Designing a minibinder against a Bacillus RsiV family protein

The target was an RsiV family protein from Bacillus, possibly a single domain of it.

Target sequence: SVQTFNYDLAAKKRVTLDHVLNTKTKANKTRDYLYGYIKKHDDLFDQDVKKQEIILNNERPFFFTKNGIAVVFGQYDLGPYAAGIRDVFVSAS

Starting binder sequence: NIIEYLIKEASKGRNPRRLAEKGLKPEDVENFSLVVRKDGDGKTIIRLKLKFKDELLEQEVEV

The two are predicted to dock like this:
Amino acid sequence: SVQTFNYDLAAKKRVTLDHVLNTKTKANKTRDYLYGYIKKHDDLFDQDVKKQEIILNNERPFFFTKNGIAVVFGQYDLGPYAAGIRDVFVSAS
Amino acid sequence: NIIEYLIKEASKGRNPRRLAEKGLKPEDVENFSLVVRKDGDGKTIIRLKLKFKDELLEQEVEV
Repeated sequence: SVQTFNYDLAAKKRVTLDHVLNTKTKANKTRDYLYGYIKKHDDLFDQDVKKQEIILNNERPFFFTKNGIAVVFGQYDLGPYAAGIRDVFVSAS
Repeated sequence: NIIEYLIKEASKGRNPRRLAEKGLKPEDVENFSLVVRKDGDGKTIIRLKLKFKDELLEQEVEV
């Protein structure tokens, strides 16, 4: 299993993925990128995943990286248990 | 508060040396991530990621 907790120290509050992707444009661009990644990695993700099944809400685990974020998919999340926990790195534009 | 404590603890290990080498202080942290993973054997790994303006420092703790 995996849990993430993210904080913005300037705002002094917890940050969730939907706050990071706070416009439809950002969310759609991120979803499109993740969809392409999923289609390229059939060993890690189910290939019948539809774009709308990629949920980017306040419960989606993620963490900050040097150049953006990593969106985290726990065991069984859009893929088999054997694929483990998968981090998909998304650069800030 | 616990957030300040976690930042302080992450800064004590190998991070104080890295911070000093780059001229960064714990108060320069803009964001942080706490990632808690539990594998099938029940082993828990905690990673703390400190995001500065142009740098990311990480520390991992096995529990």

All structures and binding effects described here were computed, not measured, and may be mistaken.

1. The first design combined S33R, R37E and K49E, and was strongly disfavored relative to the starting binder. In the original first strand, S33 hydrogen-bonded to target N6 and the F64 backbone, while R37 formed a salt bridge with target D87. K49, on the second strand, lay against target F63. The variant could not be placed reliably, but arginine may have crowded the serine's site, and E37 may have repelled D87.

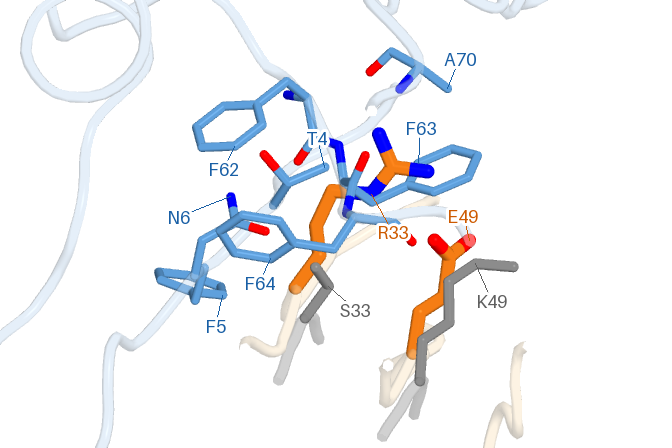
S33R and K49E near target N6, F63 and F64, with the variant overlaid on the earlier pose (old side chains gray, new ones orange, target residues blue). In every panel, a dashed line is a polar contact in that particular model; the text goes by what most predictions agree on, which may be fewer bonds.

2. With K38E and L56W, the binder was predicted to bind worse. K38 had paired through its backbone with target S1, and L56, on the third strand, had rested against target T65 and K66. No dependable pose emerged, so neither the reversed charge nor the bulky indole could be singled out.

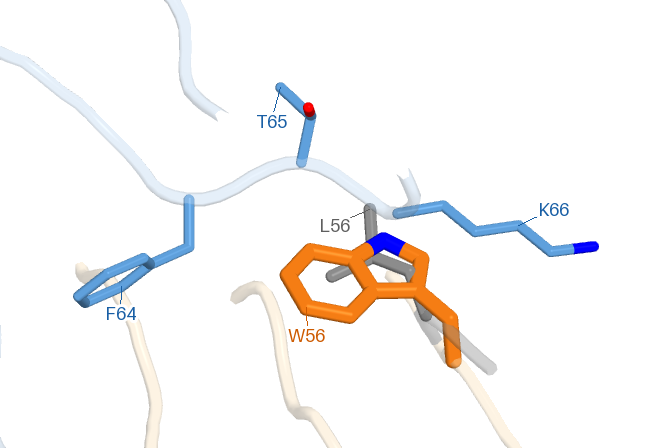
L56W beside target F64, T65 and K66.

3. F32L was favored by the calculation and gave the new working design. This first-strand residue kept its backbone hydrogen bonding and packing with target Y7, but no longer reached target L9. The smaller side chain may have fitted more comfortably, although a lost contact does not itself explain a gain.

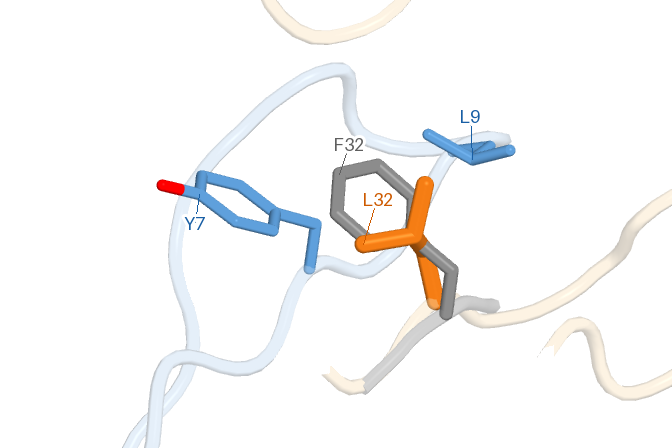
F32L beside target Y7 and L9.

4. A design carrying L34F, D54E and E55L ranked far lower. L34 had both paired with the backbone of target F5 and lain against its ring, whereas loop residues D54 and E55 only grazed target K66. A second ring beside F5 may have been too large, but the variant's placement was too uncertain to confirm this.

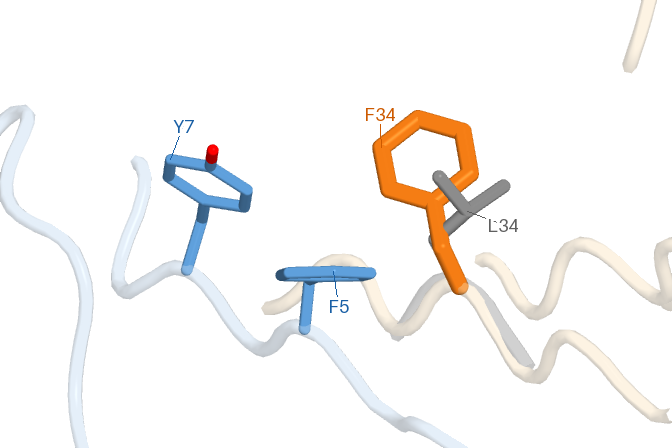
L34F beside target F5 and Y7.

5. Together, L32Q, L34V and R37I were predicted to be tolerated, without benefit, and were not kept. Q32 and V34 preserved the backbone bonds to target Y7 and F5, and Q32 also reached target L9. R37, by now without its salt bridge, had touched target V2 and I85; isoleucine touched only I85. Binder V36 gained contact with F5. The strand pairing thus survived quite different side chains.

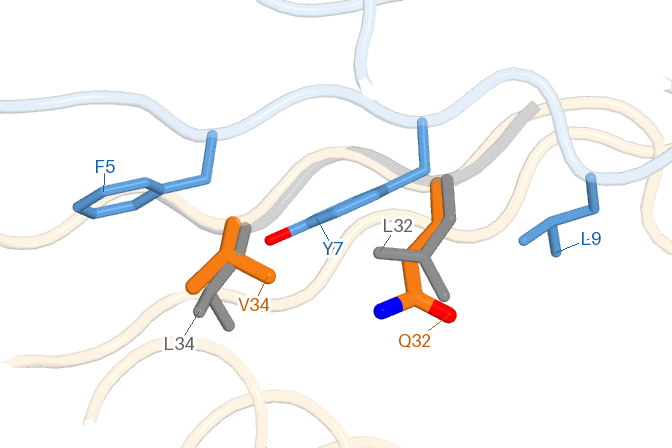
L32Q and L34V along target F5, Y7 and L9.

6. K38N left the ranking essentially unchanged and was set aside. Asparagine retained the backbone pairing with target S1, and its backbone also bonded to target Q75. The lysine's charge appeared dispensable at this end of the strand.

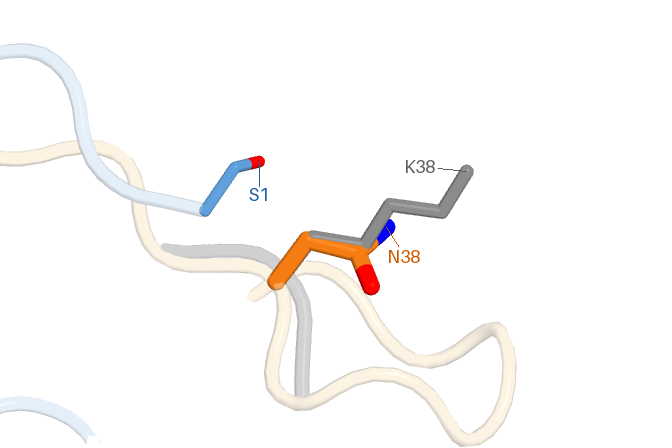
K38N beside target S1.

7. R37Y was likewise computed to be neutral and was not adopted. Tyrosine covered target V2 and I85 as arginine had, suggesting that nonpolar contact was the main role here. Binder V36 gained contact with target F5, while K38 lost its bond to target S1 and L56 its contact with target T65.

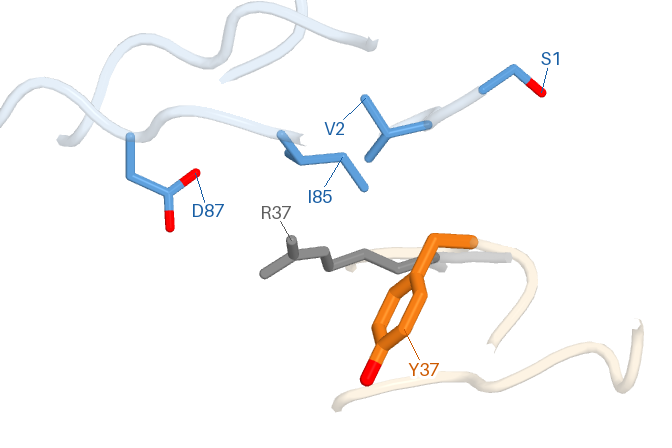
R37Y among target S1, V2, I85 and D87.

8. The combination N31Y, V35I and K38G ranked about level with the working design, which stayed in place. Y31 added target D8 to the asparagine's contact with target F64. I35 occupied the valine's site against target T4 and F63, and G38 needed no side chain to pair with target S1. Binder I3 and K51 gained contacts with target F5 and F64, respectively, while L32 lost its packing against target Y7.

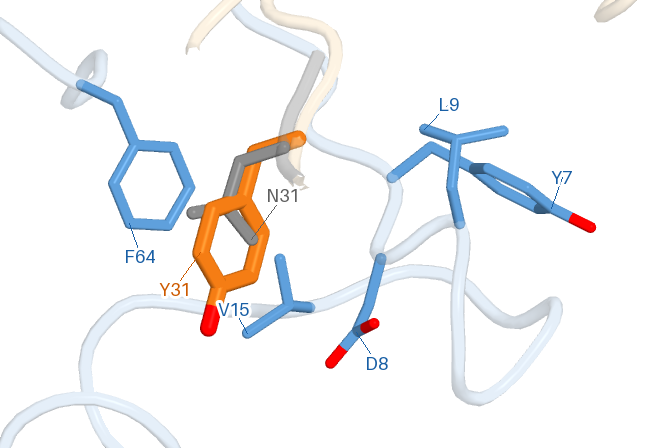
N31Y near target Y7, D8, L9, V15 and F64.

9. V36I, K38R and K49V were jointly predicted to be advantageous, and all entered the working design. I36 kept the backbone pairing with target Q3, and R38 kept that with S1 while adding a backbone bond to target Q75. V49 gave up the lysine's contact with target F63 and only brushed F64, while binder K51 shifted from target T65 and K66 to F64. Isoleucine and valine are β-branched and suit strands, so they may have steadied the sheet, but no change was isolated.

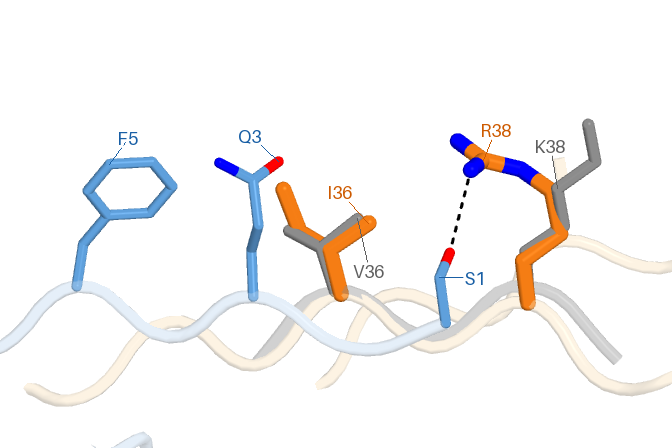
V36I and K38R near target S1, Q3 and F5.

10. The calculation disfavored K51T with D54E. Threonine still met target F64 from the second strand, and E54 remained at the fringe of target K66. These nearly unchanged contacts did not account for the decline.

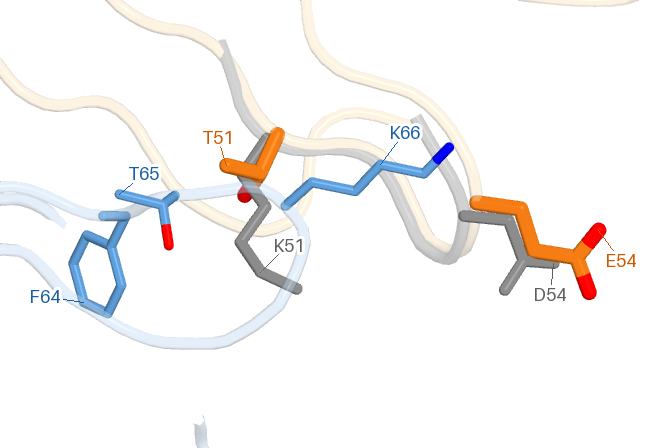
K51T and D54E near target F64, T65 and K66.

11. N31K with R38K made little predicted difference, and neither was retained. K31 stayed against target F64 but lacked the hydrogen bond that N31 now made to the target Y7 backbone. K38 kept the pairing with target S1 without the bond to Q75, and binder K51 left F64. The lost bonds seemed to matter little.

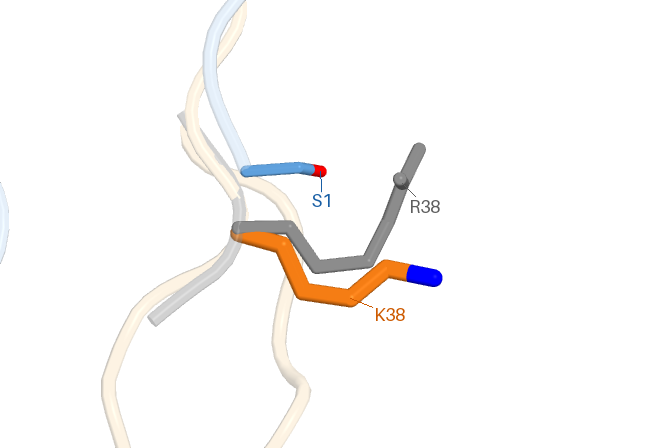
R38K beside target S1.

12. N31Y alone ranked about the same, leaving the working design unaltered. The tyrosine traded the hydrogen bond to the target Y7 backbone for contact with target D8 and stayed against F64, while binder I7 gained contact with target L9. Added surface may have just offset the lost bond.

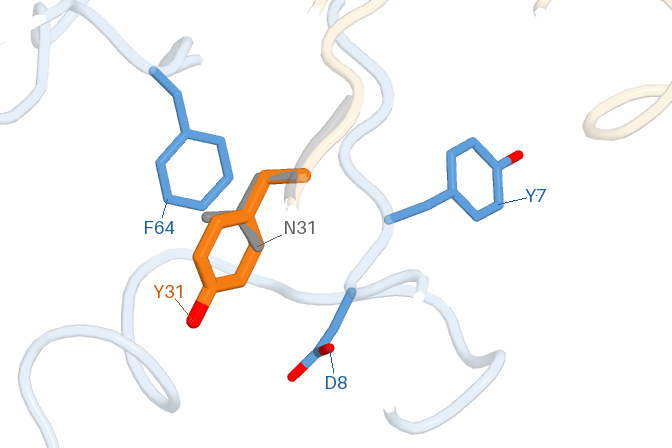
N31Y beside target Y7, D8 and F64.

13. Pairing S11I with N31Y was computed to be favorable, and both were carried forward. Y31 again lay against target D8 and F64. Position 11, in the first helix, had no persistent target contact before or after. Binder I3 gained contact with target F5, and L32 lost its packing against target Y7. Since N31Y alone had been neutral, the gain pointed to S11I, by itself or with the tyrosine, perhaps through better seating of the helix.

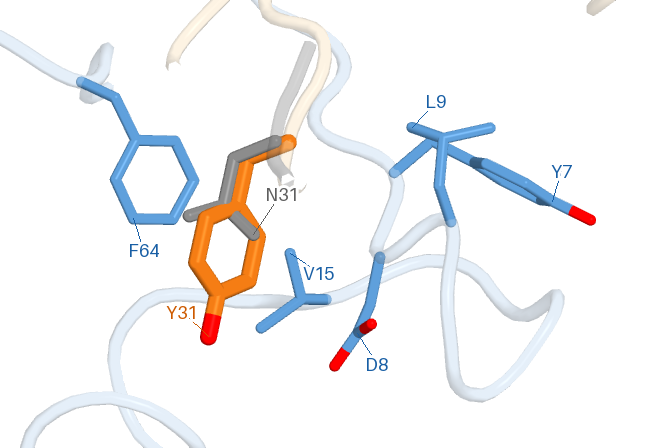
N31Y surrounded by target Y7, D8, L9, V15 and F64.

14. A design with K25R, R38P and L56A was predicted to bind better and became the working design. Loop position 25 remained away from the target, and A56 preserved the leucine's contacts with target T65 and K66. Proline, which has no backbone NH, gave up the bonds to target S1 and Q75 and settled against target I85. Binder R47 formed a salt bridge with target D87, and K51 hydrogen-bonded to the T65 backbone. These new polar contacts may have contributed, though the three changes could not be separated.

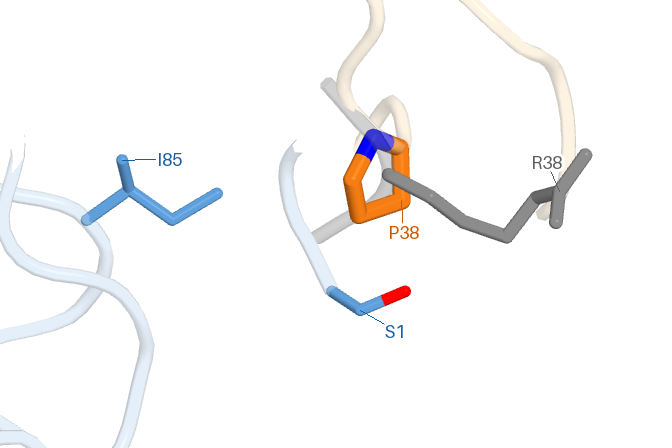
R38P near target S1 and I85.

15. P38E with R47A was predicted to be severely damaging. E38 exchanged the proline's contact with target I85 for hydrogen bonds to target S1 and Q75. On the second strand, A47 could not sustain the salt bridge with target D87. Binder R37 also lost target V2, and K51 its bond to target T65. The bonds at the strand's end evidently did not compensate.

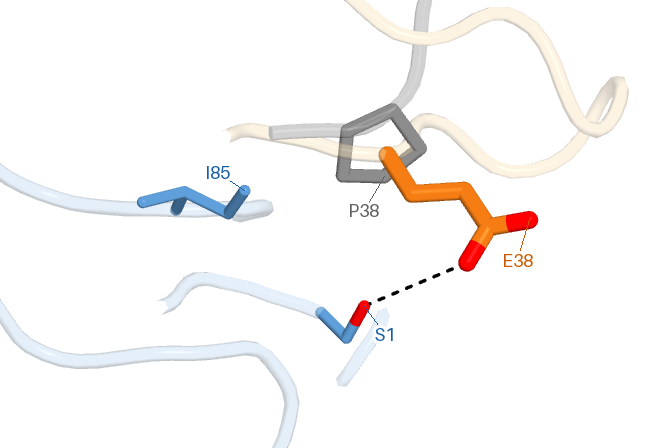
P38E near target S1 and I85.

16. The calculation heavily disfavored I3R, V35K and R47E together. In the helix, R3 still touched target Y7. K35 kept the valine's contacts with target T4 and F63, reached V2 and took over the salt bridge with D87, which E47 could not make. Binder I36 gained target F5, but P38 lost target I85, and K51 lost its bonds to the target T65 and K66 backbone. A replacement salt bridge was not enough, possibly because charges now occupied two formerly nonpolar positions.

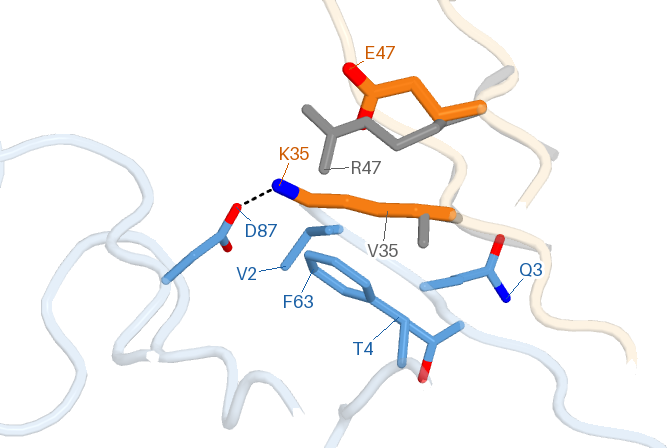
V35K and R47E near target V2, Q3, T4, F63 and D87.

17. V29Q with R47N ranked lower. Q29, in the loop before the first strand, still touched target L9, but N47 made no lasting target contact. Binder I3, I7 and R37 lost their contacts with target Y7, L9 and V2, respectively. Every design that replaced R47 lost ground, consistent with a useful bridge to target D87, although each also carried other changes.

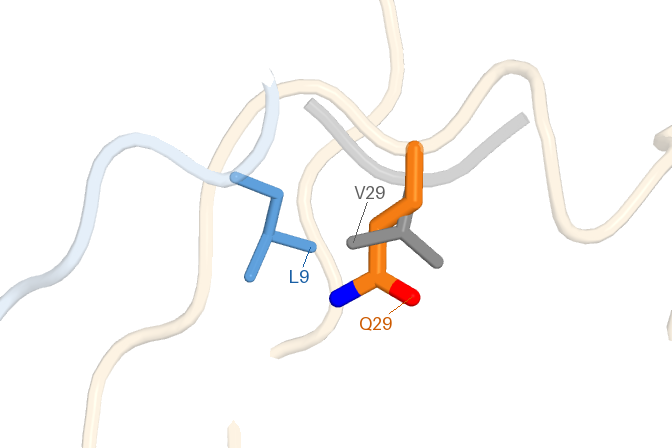
V29Q beside target L9.

18. E58S alone was computed to be highly unfavorable. This third-strand glutamate had made no steady target contact, and serine only skimmed target K66. Yet the salt bridges from binder R47 to target D87 and from binder E55 to target K66 disappeared, as did the contact of binder A56 with target T65. E58 may have positioned its neighbors or offered a favorable charge near K66.

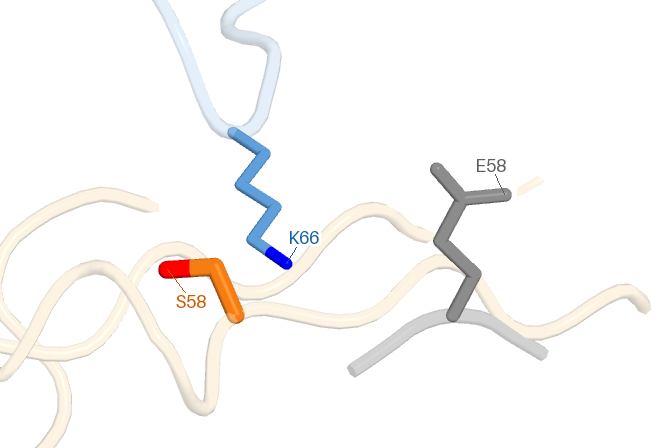
E58S near target K66, with the earlier binder overlaid on the new pose.

Design 14 ranked highest overall and was predicted to bind far better than the starting binder. It carried S11I, K25R, N31Y, F32L, V36I, K38P, K49V and L56A.

Final binder sequence: NIIEYLIKEAIKGRNPRRLAEKGLRPEDVEYLSLVIRPDGDGKTIIRLVLKFKDEALEQEVEV

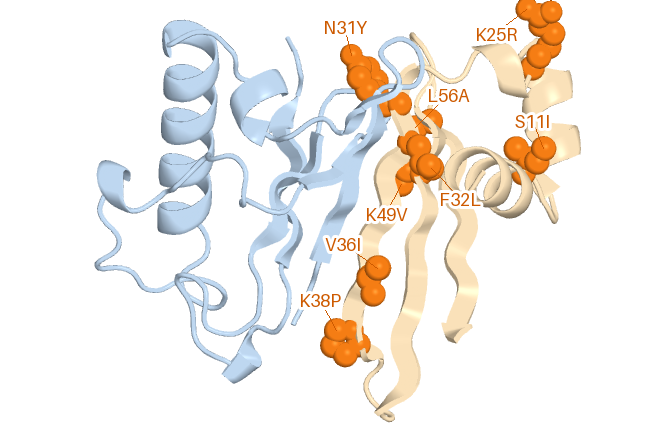
The final complex, with the target pale blue, the binder pale orange and side chains that differ from the start shown as orange spheres.

The predictions favored a binder that pairs a strand with the target's N-terminal strand, joining the backbones of binder residues 30, 32, 34 and 36 to target L9, Y7, F5 and Q3. Medium-sized aliphatic side chains suited positions 32 and 34–36, with leucine preferred to phenylalanine at 32. The small, polar S33 bonded to target N6 and F64, while binder I3, I7 and V29 covered target Y7 and L9. Positions 31, 37 and 38 accepted varied side chains, and the top design used tyrosine against target F64, with arginine and proline against I85.

Beside this strand, the calculations favored keeping R47 opposite target D87, K51 against the target's 64–66 segment and E55 opposite K66. Away from direct contact, they favored isoleucine at 11, at least alongside Y31, and glutamate at 58, where serine was the clearest single change to avoid. More tentatively, since these appeared only in combinations, they argued against bulky residues at 33, 34 and 56, positive charges at 3 and 35, and acidic residues at 37, 38, 47 and 49.